Client: The target is a thioesterase domain-containing protein from Pseudomonadota: MSDIVNEVSKKGFIKHIGGIEFKKISENNFEFQSKVQNFNLNSAGISHGGYIAAILDNGMGSAAHRVIDDGKRCVTISLDIKFIGGSKENDILIGKVVTTKRTKTLVFVKADLFHAENIIATASGIWKII

My starting design is an 83-residue minibinder: SSEAARRKAYHLGSYGGSIEELIEDLEHVVEDYEEKRRNGEFLDLEEAERDLEAFRQALELAEEAEELGLTFDEWARRQGFRR

Computed backbone of the complex, before any changes:
Amino acid sequence: MSDIVNEVSKKGFIKHIGGIEFKKISENNFEFQSKVQNFNLNSAGISHGGYIAAILDNGMGSAAHRVIDDGKRCVTISLDIKFIGGSKENDILIGKVVTTKRTKTLVFVKADLFHAENIIATASGIWKII
Amino acid sequence: SSEAARRKAYHLGSYGGSIEELIEDLEHVVEDYEEKRRNGEFLDLEEAERDLEAFRQALELAEEAEELGLTFDEWARRQGFRR
């Protein structure tokens, strides 16, 4: 898990929420990781839904970008998330990402986010190649 | 066609391309939703069914625009988008 450390966290929003570590597992399978920090928590002391959404969007978008092999960029068209479990400060969240289909102009992506064996969230989405 | 269908067609087509490309994109989106439904991959089936129906209606709108010979910009203007 080291080839692409903080690649998506060197600019703007994602950097300010702690960034993610991202790696390719196989041609259509990717993994990202984020450690929950104090500034990622809501007022109840559990991970903020916006933090969960941000790391999913970044991890899934990074996977979409990696399957685009001609230097083009992509933009999020749809991101559907179901928030299933909570997570707390210092939890290590691991996202398992699959690019399920690529067309000429779209990449379809799904992901599950875990802390240990517990599912935190599941997501699916569509990225448009521009 | 519902407001949701119009918004989905506009959003996907607004990144450029032709009505024909929009149709192709929508066909793939519908196919993806149908496959996920068949495989039991949705946690909220009622929400997924609403989205699938809206995408199917979006495809019908795009096919209608193609039959009329409209560009995406002409279609969008008729729908009240883009000023």

Where does it sit?

Consultant: Every structure here is modeled, and every effect on binding is a prediction rather than a measurement. The binder lies across the target's strands and an adjoining loop. Binder His11, Leu12 and Tyr15 gather around target Ile77. Along the binder's second helix, Glu21 and Asp25 pair with target Lys128, Glu31 pairs with target Lys101, and His28, Val29 and Asp32 rest on target Phe108. Binder Leu43 and Glu47 meet target Lys82.

Client: Does Glu21Gln/Asp32Leu make the binder stick better to the target?

Consultant: No, predicted binding is worse, so the start remains the running best. The edits remove two acids, one paired with target Lys128 and one lying against target Phe108. The variant has no reliable pose, so blaming the lost salt bridge is only an inference.

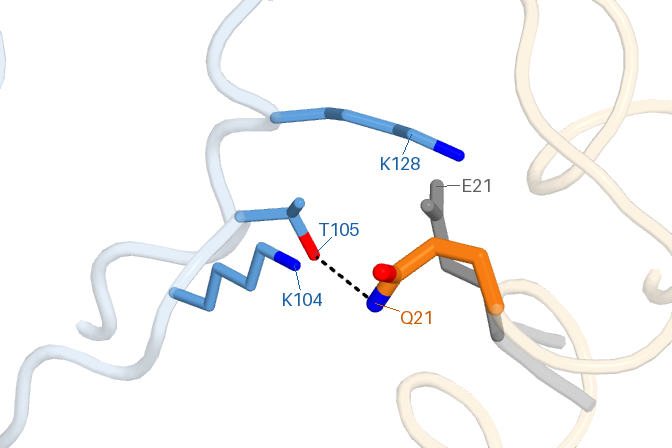
Glu21Gln, with the old side chain gray, the new one orange, and target Lys104, Thr105 and Lys128 blue. Only one of the repeated predictions is pictured each time, with dashes for its possible hydrogen bonds; the text follows the consensus of the predictions, so the two can differ.

Client: Rate Val29Arg/Asp32Pro: helps, hurts, or neutral?

Consultant: It hurts badly in the prediction. Binder Val29 sits on target Phe108 and Ile126, a greasy surface ill suited to a charge, and proline at 32 could disrupt the second helix. Either might be responsible, and the new contacts cannot be placed with confidence.

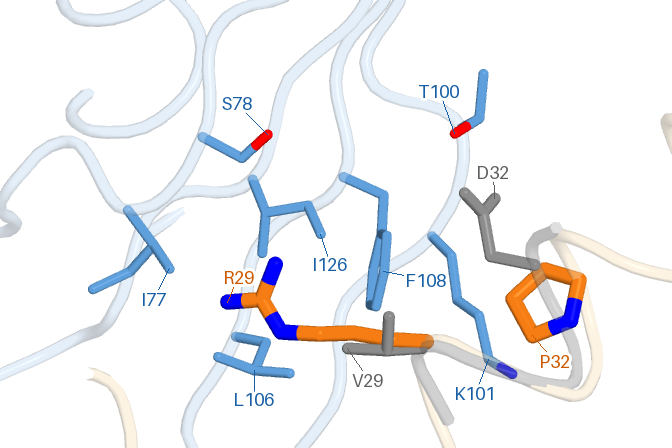
Val29Arg/Asp32Pro laid onto the earlier design's pose, near target Leu106, Phe108 and Ile126.

Client: Judge the Glu31Lys variant: does binding drop?

Consultant: No, it is predicted to hold steady. Binder Glu31 forms a salt bridge with target Lys101, which the new lysine only grazes. Binder Glu24 meanwhile pairs with target Lys104, so the original bridge may be dispensable or compensated. The edit is not kept.

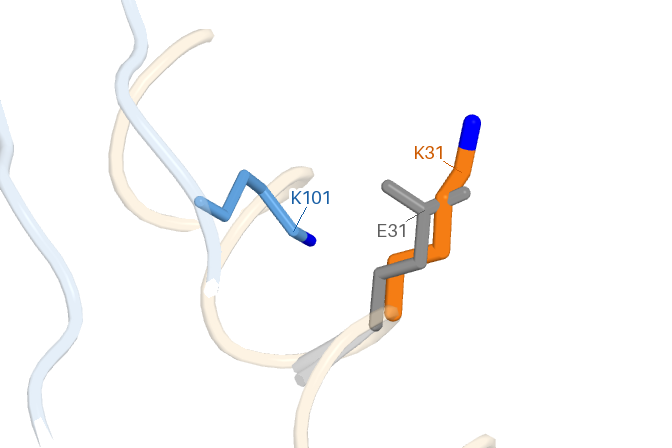
Glu31Lys beside target Lys101.

Client: Is Asp25Ile/Leu43Ile deleterious to binding?

Consultant: Yes, it is predicted to be deleterious. Binder Asp25 hydrogen-bonds to target Thr105 and pairs with target Lys128, and an isoleucine side chain can do neither. Binder Leu43, in a loop, rests on target Lys82 and Thr122. No dependable pose emerges, and the two edits' effects cannot be separated.

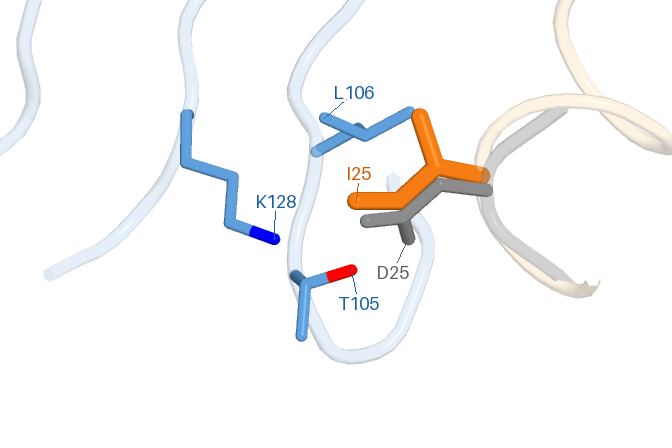
Asp25Ile laid onto the earlier design's pose, with target Thr105, Leu106 and Lys128.

Client: Does His28Asn weaken or strengthen binding?

Consultant: Neither; modeled binding is steady. The histidine touches target Thr103 and Phe108, while the smaller asparagine reaches only Thr103. That suggests this position's contact with the aromatic ring contributes little. The start is still the running best.

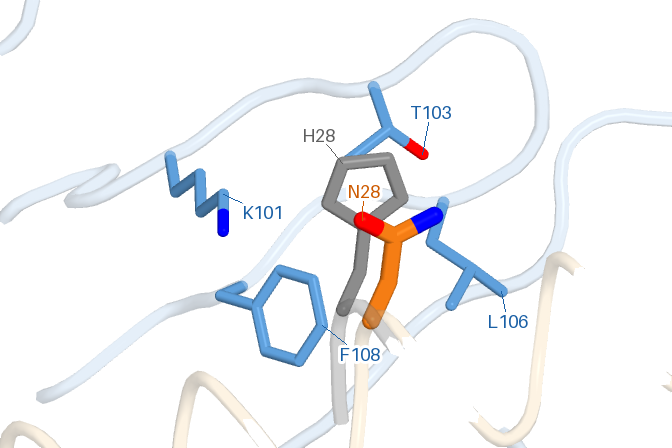
His28Asn with target Lys101, Thr103, Leu106 and Phe108.

Client: Does Lys36Arg make the binder stick better?

Consultant: Yes, it improves predicted binding and becomes the running best. The lysine, on the second helix, scarcely reaches target Ser124, whereas arginine hydrogen-bonds to it, plausibly through its longer reach and additional donors. Binder Glu41 also gains a salt bridge with target Lys110.

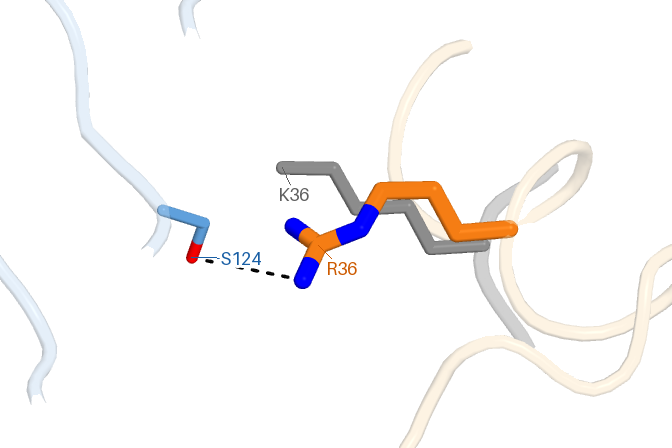
Lys36Arg beside target Ser124.

Client: Rate Gly17Ser/Phe55Trp: helps, hurts, or neutral?

Consultant: It helps, by the prediction, and both edits join the running best. Neither original residue has a consistent target contact. Ser17, in a binder loop, now hydrogen-bonds to target Lys128, while Trp55 on the third helix brushes target Ile77 and Ile126. The backbone of binder Leu12 also bonds to that lysine, and binder Tyr15 settles against target Ile130. The extra hydrogen bonds are a plausible reason, but neither edit can be credited alone.

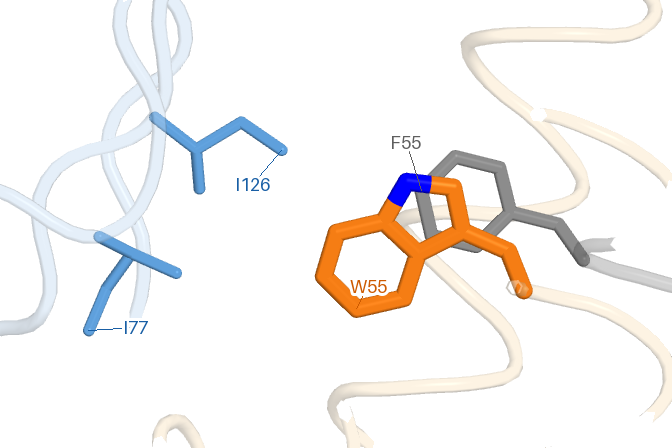
Phe55Trp with target Ile77 and Ile126.

Client: Judge Leu12Tyr: does binding drop?

Consultant: No, computed binding holds steady, and leucine stays. On the first helix, tyrosine still lies against target Ile77, but the backbone bond to target Lys128 goes. Binder Val29 loses its packing, and binder Arg36 trades target Ser124 for a salt bridge with target Asp80, while nearing the like charge of target Lys110. The contacts do not explain why so much change evens out.

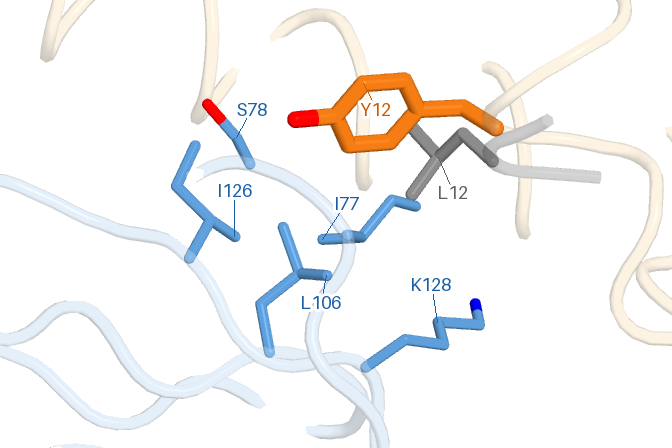
Leu12Tyr with target Ile77, Ile126 and Lys128.

Client: Is Glu21Gln/Val29Trp deleterious?

Consultant: Yes, severely so in the prediction. Glutamine gives up the charge that pairs with target Lys128, and tryptophan is probably too bulky for valine's place against target Phe108 and Ile126. Both ideas rest on the old contacts, since the variant's placement is uncertain.

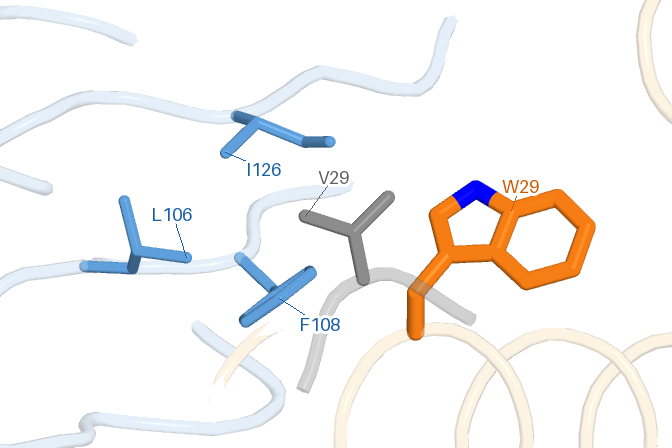
Val29Trp laid onto the earlier design's pose, with target Leu106, Phe108 and Ile126.

Client: Does His28Glu weaken or strengthen binding?

Consultant: Neither; it is expected to stay level. Glutamate keeps histidine's contacts with target Thr103 and Phe108 and adds a salt bridge to target Lys101. Such a pair may barely repay the cost of taking its charges out of water. The edit is not carried forward.

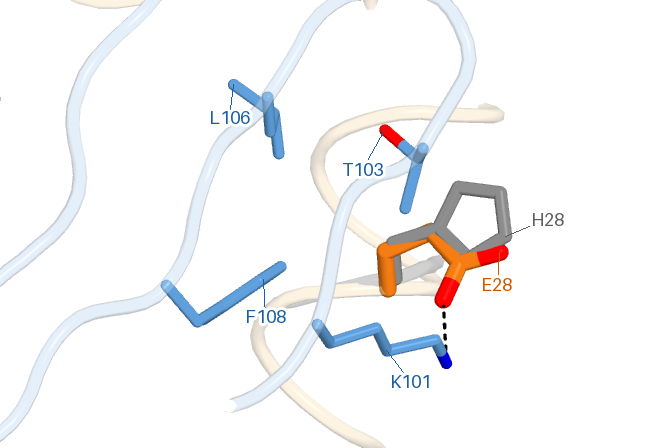
His28Glu with target Lys101, Thr103 and Phe108.

Client: Does Glu21Tyr/Asp32Val give the binder a better hold?

Consultant: No, it makes predicted binding worse. Binder Glu21 touches target Thr105 and pairs with target Lys128, whereas tyrosine merely skims target Lys104. Valine at 32 retains the contact with target Phe108, and binder Tyr15 now leans on target Lys128. Position 21 looks the likelier cause, though it is not isolated.

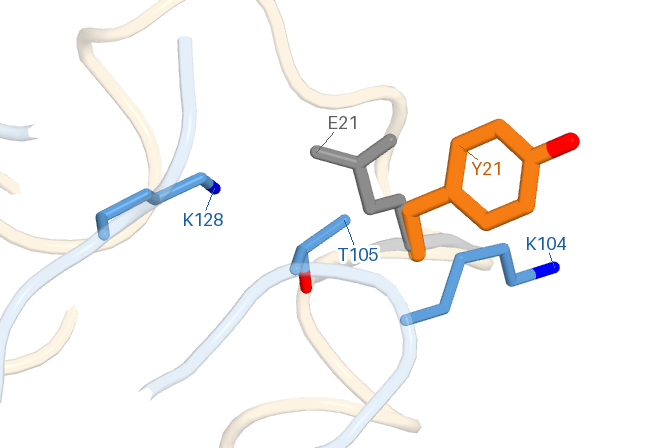
Glu21Tyr with target Lys104, Thr105 and Lys128.

Client: Rate His28Val/Val29Ile: helps, hurts, or neutral?

Consultant: It helps in the model, giving a new running best. Valine at 28 preserves the contacts with target Thr103 and Phe108. Isoleucine at 29, one carbon larger than before, reaches target Leu106 as well as Phe108 and Ile126. Binder Asp32 and Glu35 also gain salt bridges to target Lys101. Fuller coverage of the hydrophobic patch may explain the gain, which belongs to the pair of edits.

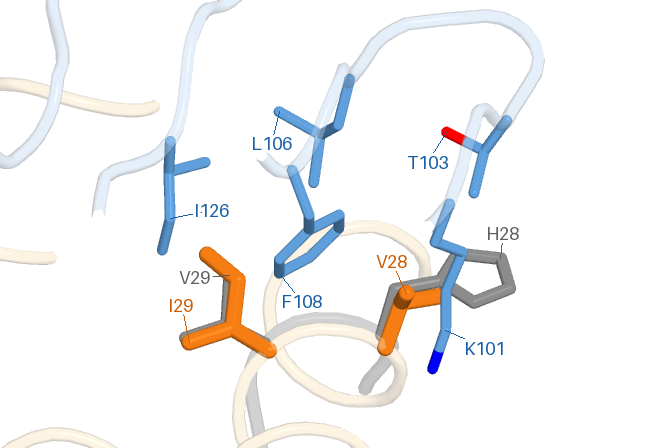
His28Val/Val29Ile with target Thr103, Leu106, Phe108 and Ile126.

Client: Judge Asp51Ser: does binding drop?

Consultant: No, predicted binding holds steady. Asp51, on the binder's third helix, sits near the like charge of target Asp80, while serine makes no lasting contact. Any repulsion there seems mild, and the running best keeps its aspartate.

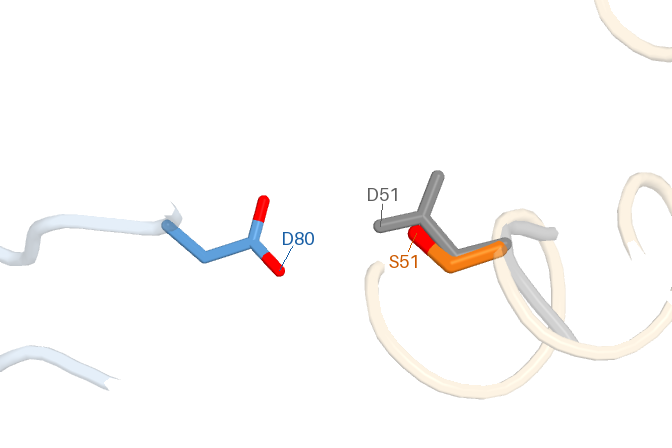
Asp51Ser beside target Asp80.

Client: Is Tyr33Asn/Asp51Leu deleterious?

Consultant: Yes, it is computed to be deleterious. Binder Tyr33 lightly touches target Asp80 and asparagine does not, while leucine at 51 replaces a like charge with a glancing contact there. Binder Leu43 gains contact with target Thr122, but binder Leu12 loses its backbone bond to target Lys128. The small changes at the edited sites do not readily explain the decline.

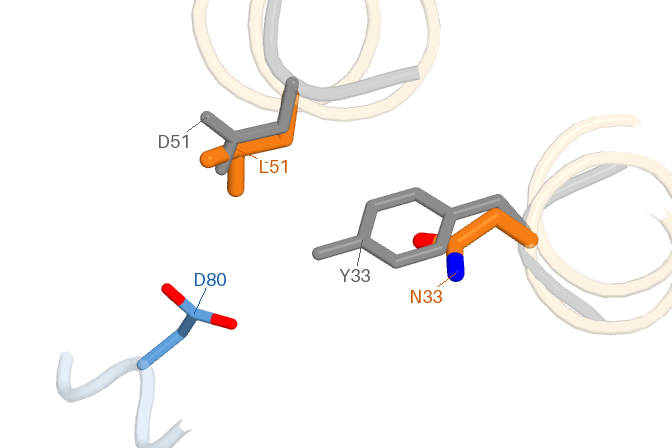
Tyr33Asn/Asp51Leu near target Asp80.

Client: Does His11Phe/Asp32Tyr weaken or strengthen binding?

Consultant: Neither; the prediction is steady, and the running best stands. Phenylalanine rests on target Ile77 as histidine does. Tyrosine at 32 keeps target Phe108, hydrogen-bonds to target Thr100 and lies along target Lys101, which loses its salt bridges to binder positions 32 and 35. Binder Val28 also reaches target Leu106. The new contacts may offset the lost charge pairs.

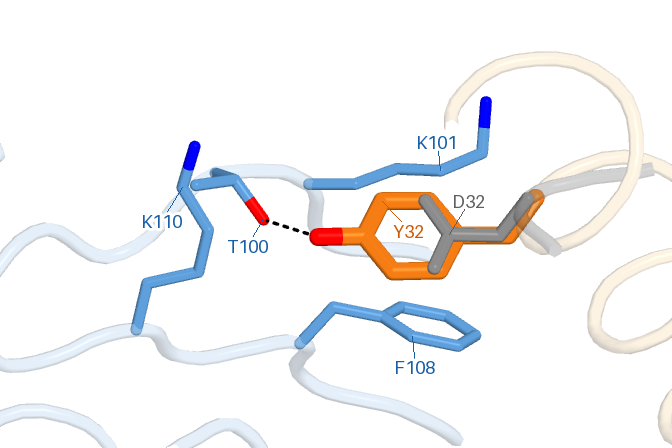
Asp32Tyr with target Thr100, Lys101, Phe108 and Lys110.

Client: Does Ile29Ser/Glu35Trp make the binder stick better?

Consultant: No, predicted binding is far worse. A small, polar serine is unlikely to replace isoleucine against target Leu106, Phe108 and Ile126, and tryptophan cannot keep binder Glu35's salt bridge to target Lys101. There is no trustworthy pose, but the previous variant tolerates losing that bridge, so suspicion falls on position 29.

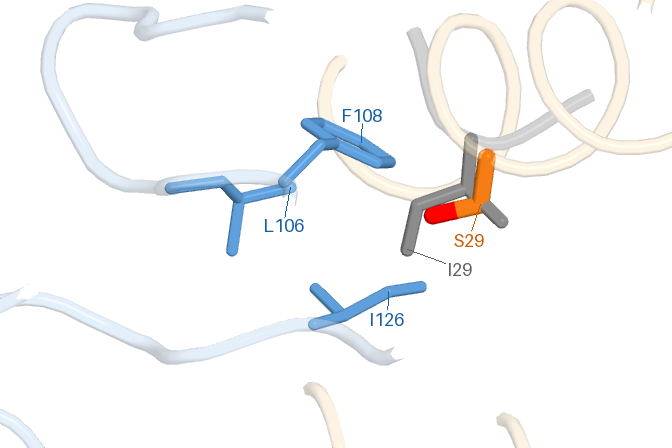
Ile29Ser with target Leu106, Phe108 and Ile126.

Client: Rate His11Phe/Asp25Ala: helps, hurts, or neutral?

Consultant: It hurts predicted binding greatly. Alanine still touches target Leu106 but loses aspartate's bonds to target Thr105 and Lys128, and binder Glu21 lets go of both too. Binder Tyr15 exchanges target Ile77 for Lys128. Phenylalanine at 11 stays on target Ile77 and is tolerated alongside Asp32Tyr, which points to Asp25Ala as the probable cause.

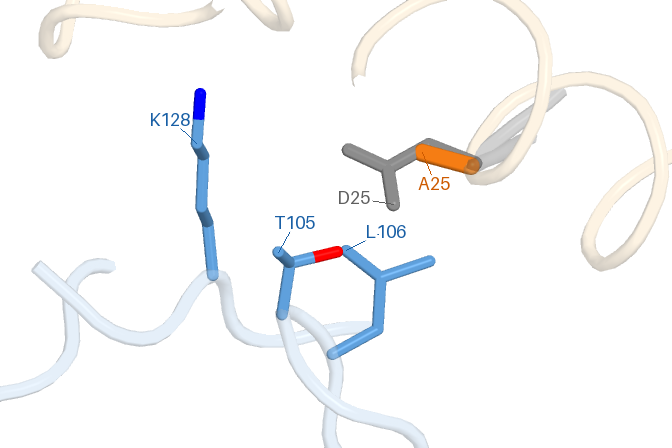
Asp25Ala with target Thr105, Leu106 and Lys128.

Client: Judge Val28Asn/Asp32Asn: does binding drop?

Consultant: No, modeled binding holds steady, and neither edit is kept. Position 28 retains target Thr103 but leaves Phe108, while position 32 retains target Phe108 but loses its salt bridge to Lys101. Binder Glu41 also parts from target Lys110. These contacts appear to be secondary.

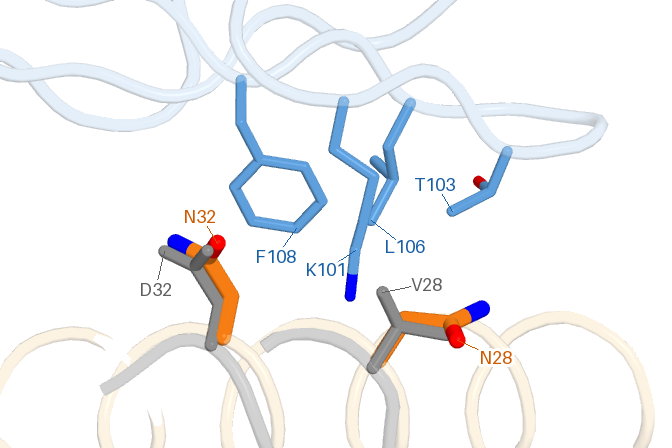
Val28Asn/Asp32Asn with target Lys101, Thr103 and Phe108.

Client: Which design is best overall?

Consultant: The one carrying Gly17Ser/His28Val/Val29Ile/Lys36Arg/Phe55Trp. It is predicted to bind far better than the start, with a confidently modeled interface. Its sequence is: SSEAARRKAYHLGSYGSSIEELIEDLEVIVEDYEERRRNGEFLDLEEAERDLEAWRQALELAEEAEELGLTFDEWARRQGFRR

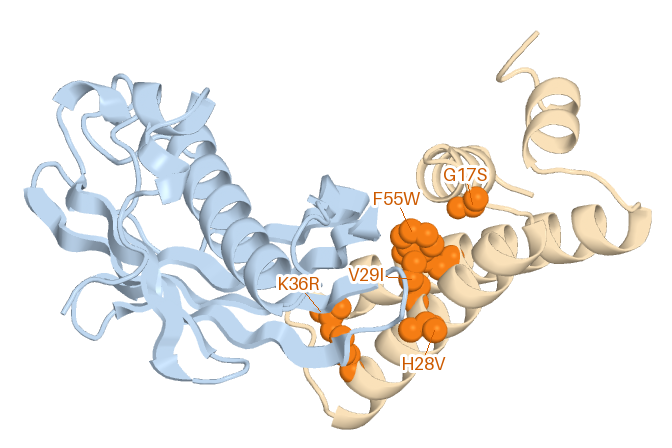
The whole final complex, with the target pale blue, the binder pale orange, and side chains that differ from the start as orange spheres.

Client: What does this target want from a binder?

Consultant: The predictions favor two main anchors. One is a medium-sized, branched hydrophobic side chain at binder position 29, with isoleucine covering target Leu106, Phe108 and Ile126. The other is a polar cluster around target Lys128, made of binder acids at 21 and 25, serine at 17 and the backbone of residue 12. Both are inferred from variants with paired edits.

Around those anchors, the predictions favor arginine at 36 to reach target Ser124. The best design also keeps binder His11, Leu12 and Tyr15 against target Ile77, with binder Trp55 nearby. Binder positions 28, 31, 32 and 51 each accept some substitution, and adding or removing a salt bridge to target Lys101 makes little predicted difference.

The things to avoid are losing either acid beside target Lys128 and placing a charged, very bulky or small polar residue at 29. Proline within the second helix and the Tyr33Asn/Asp51Leu combination also call for caution.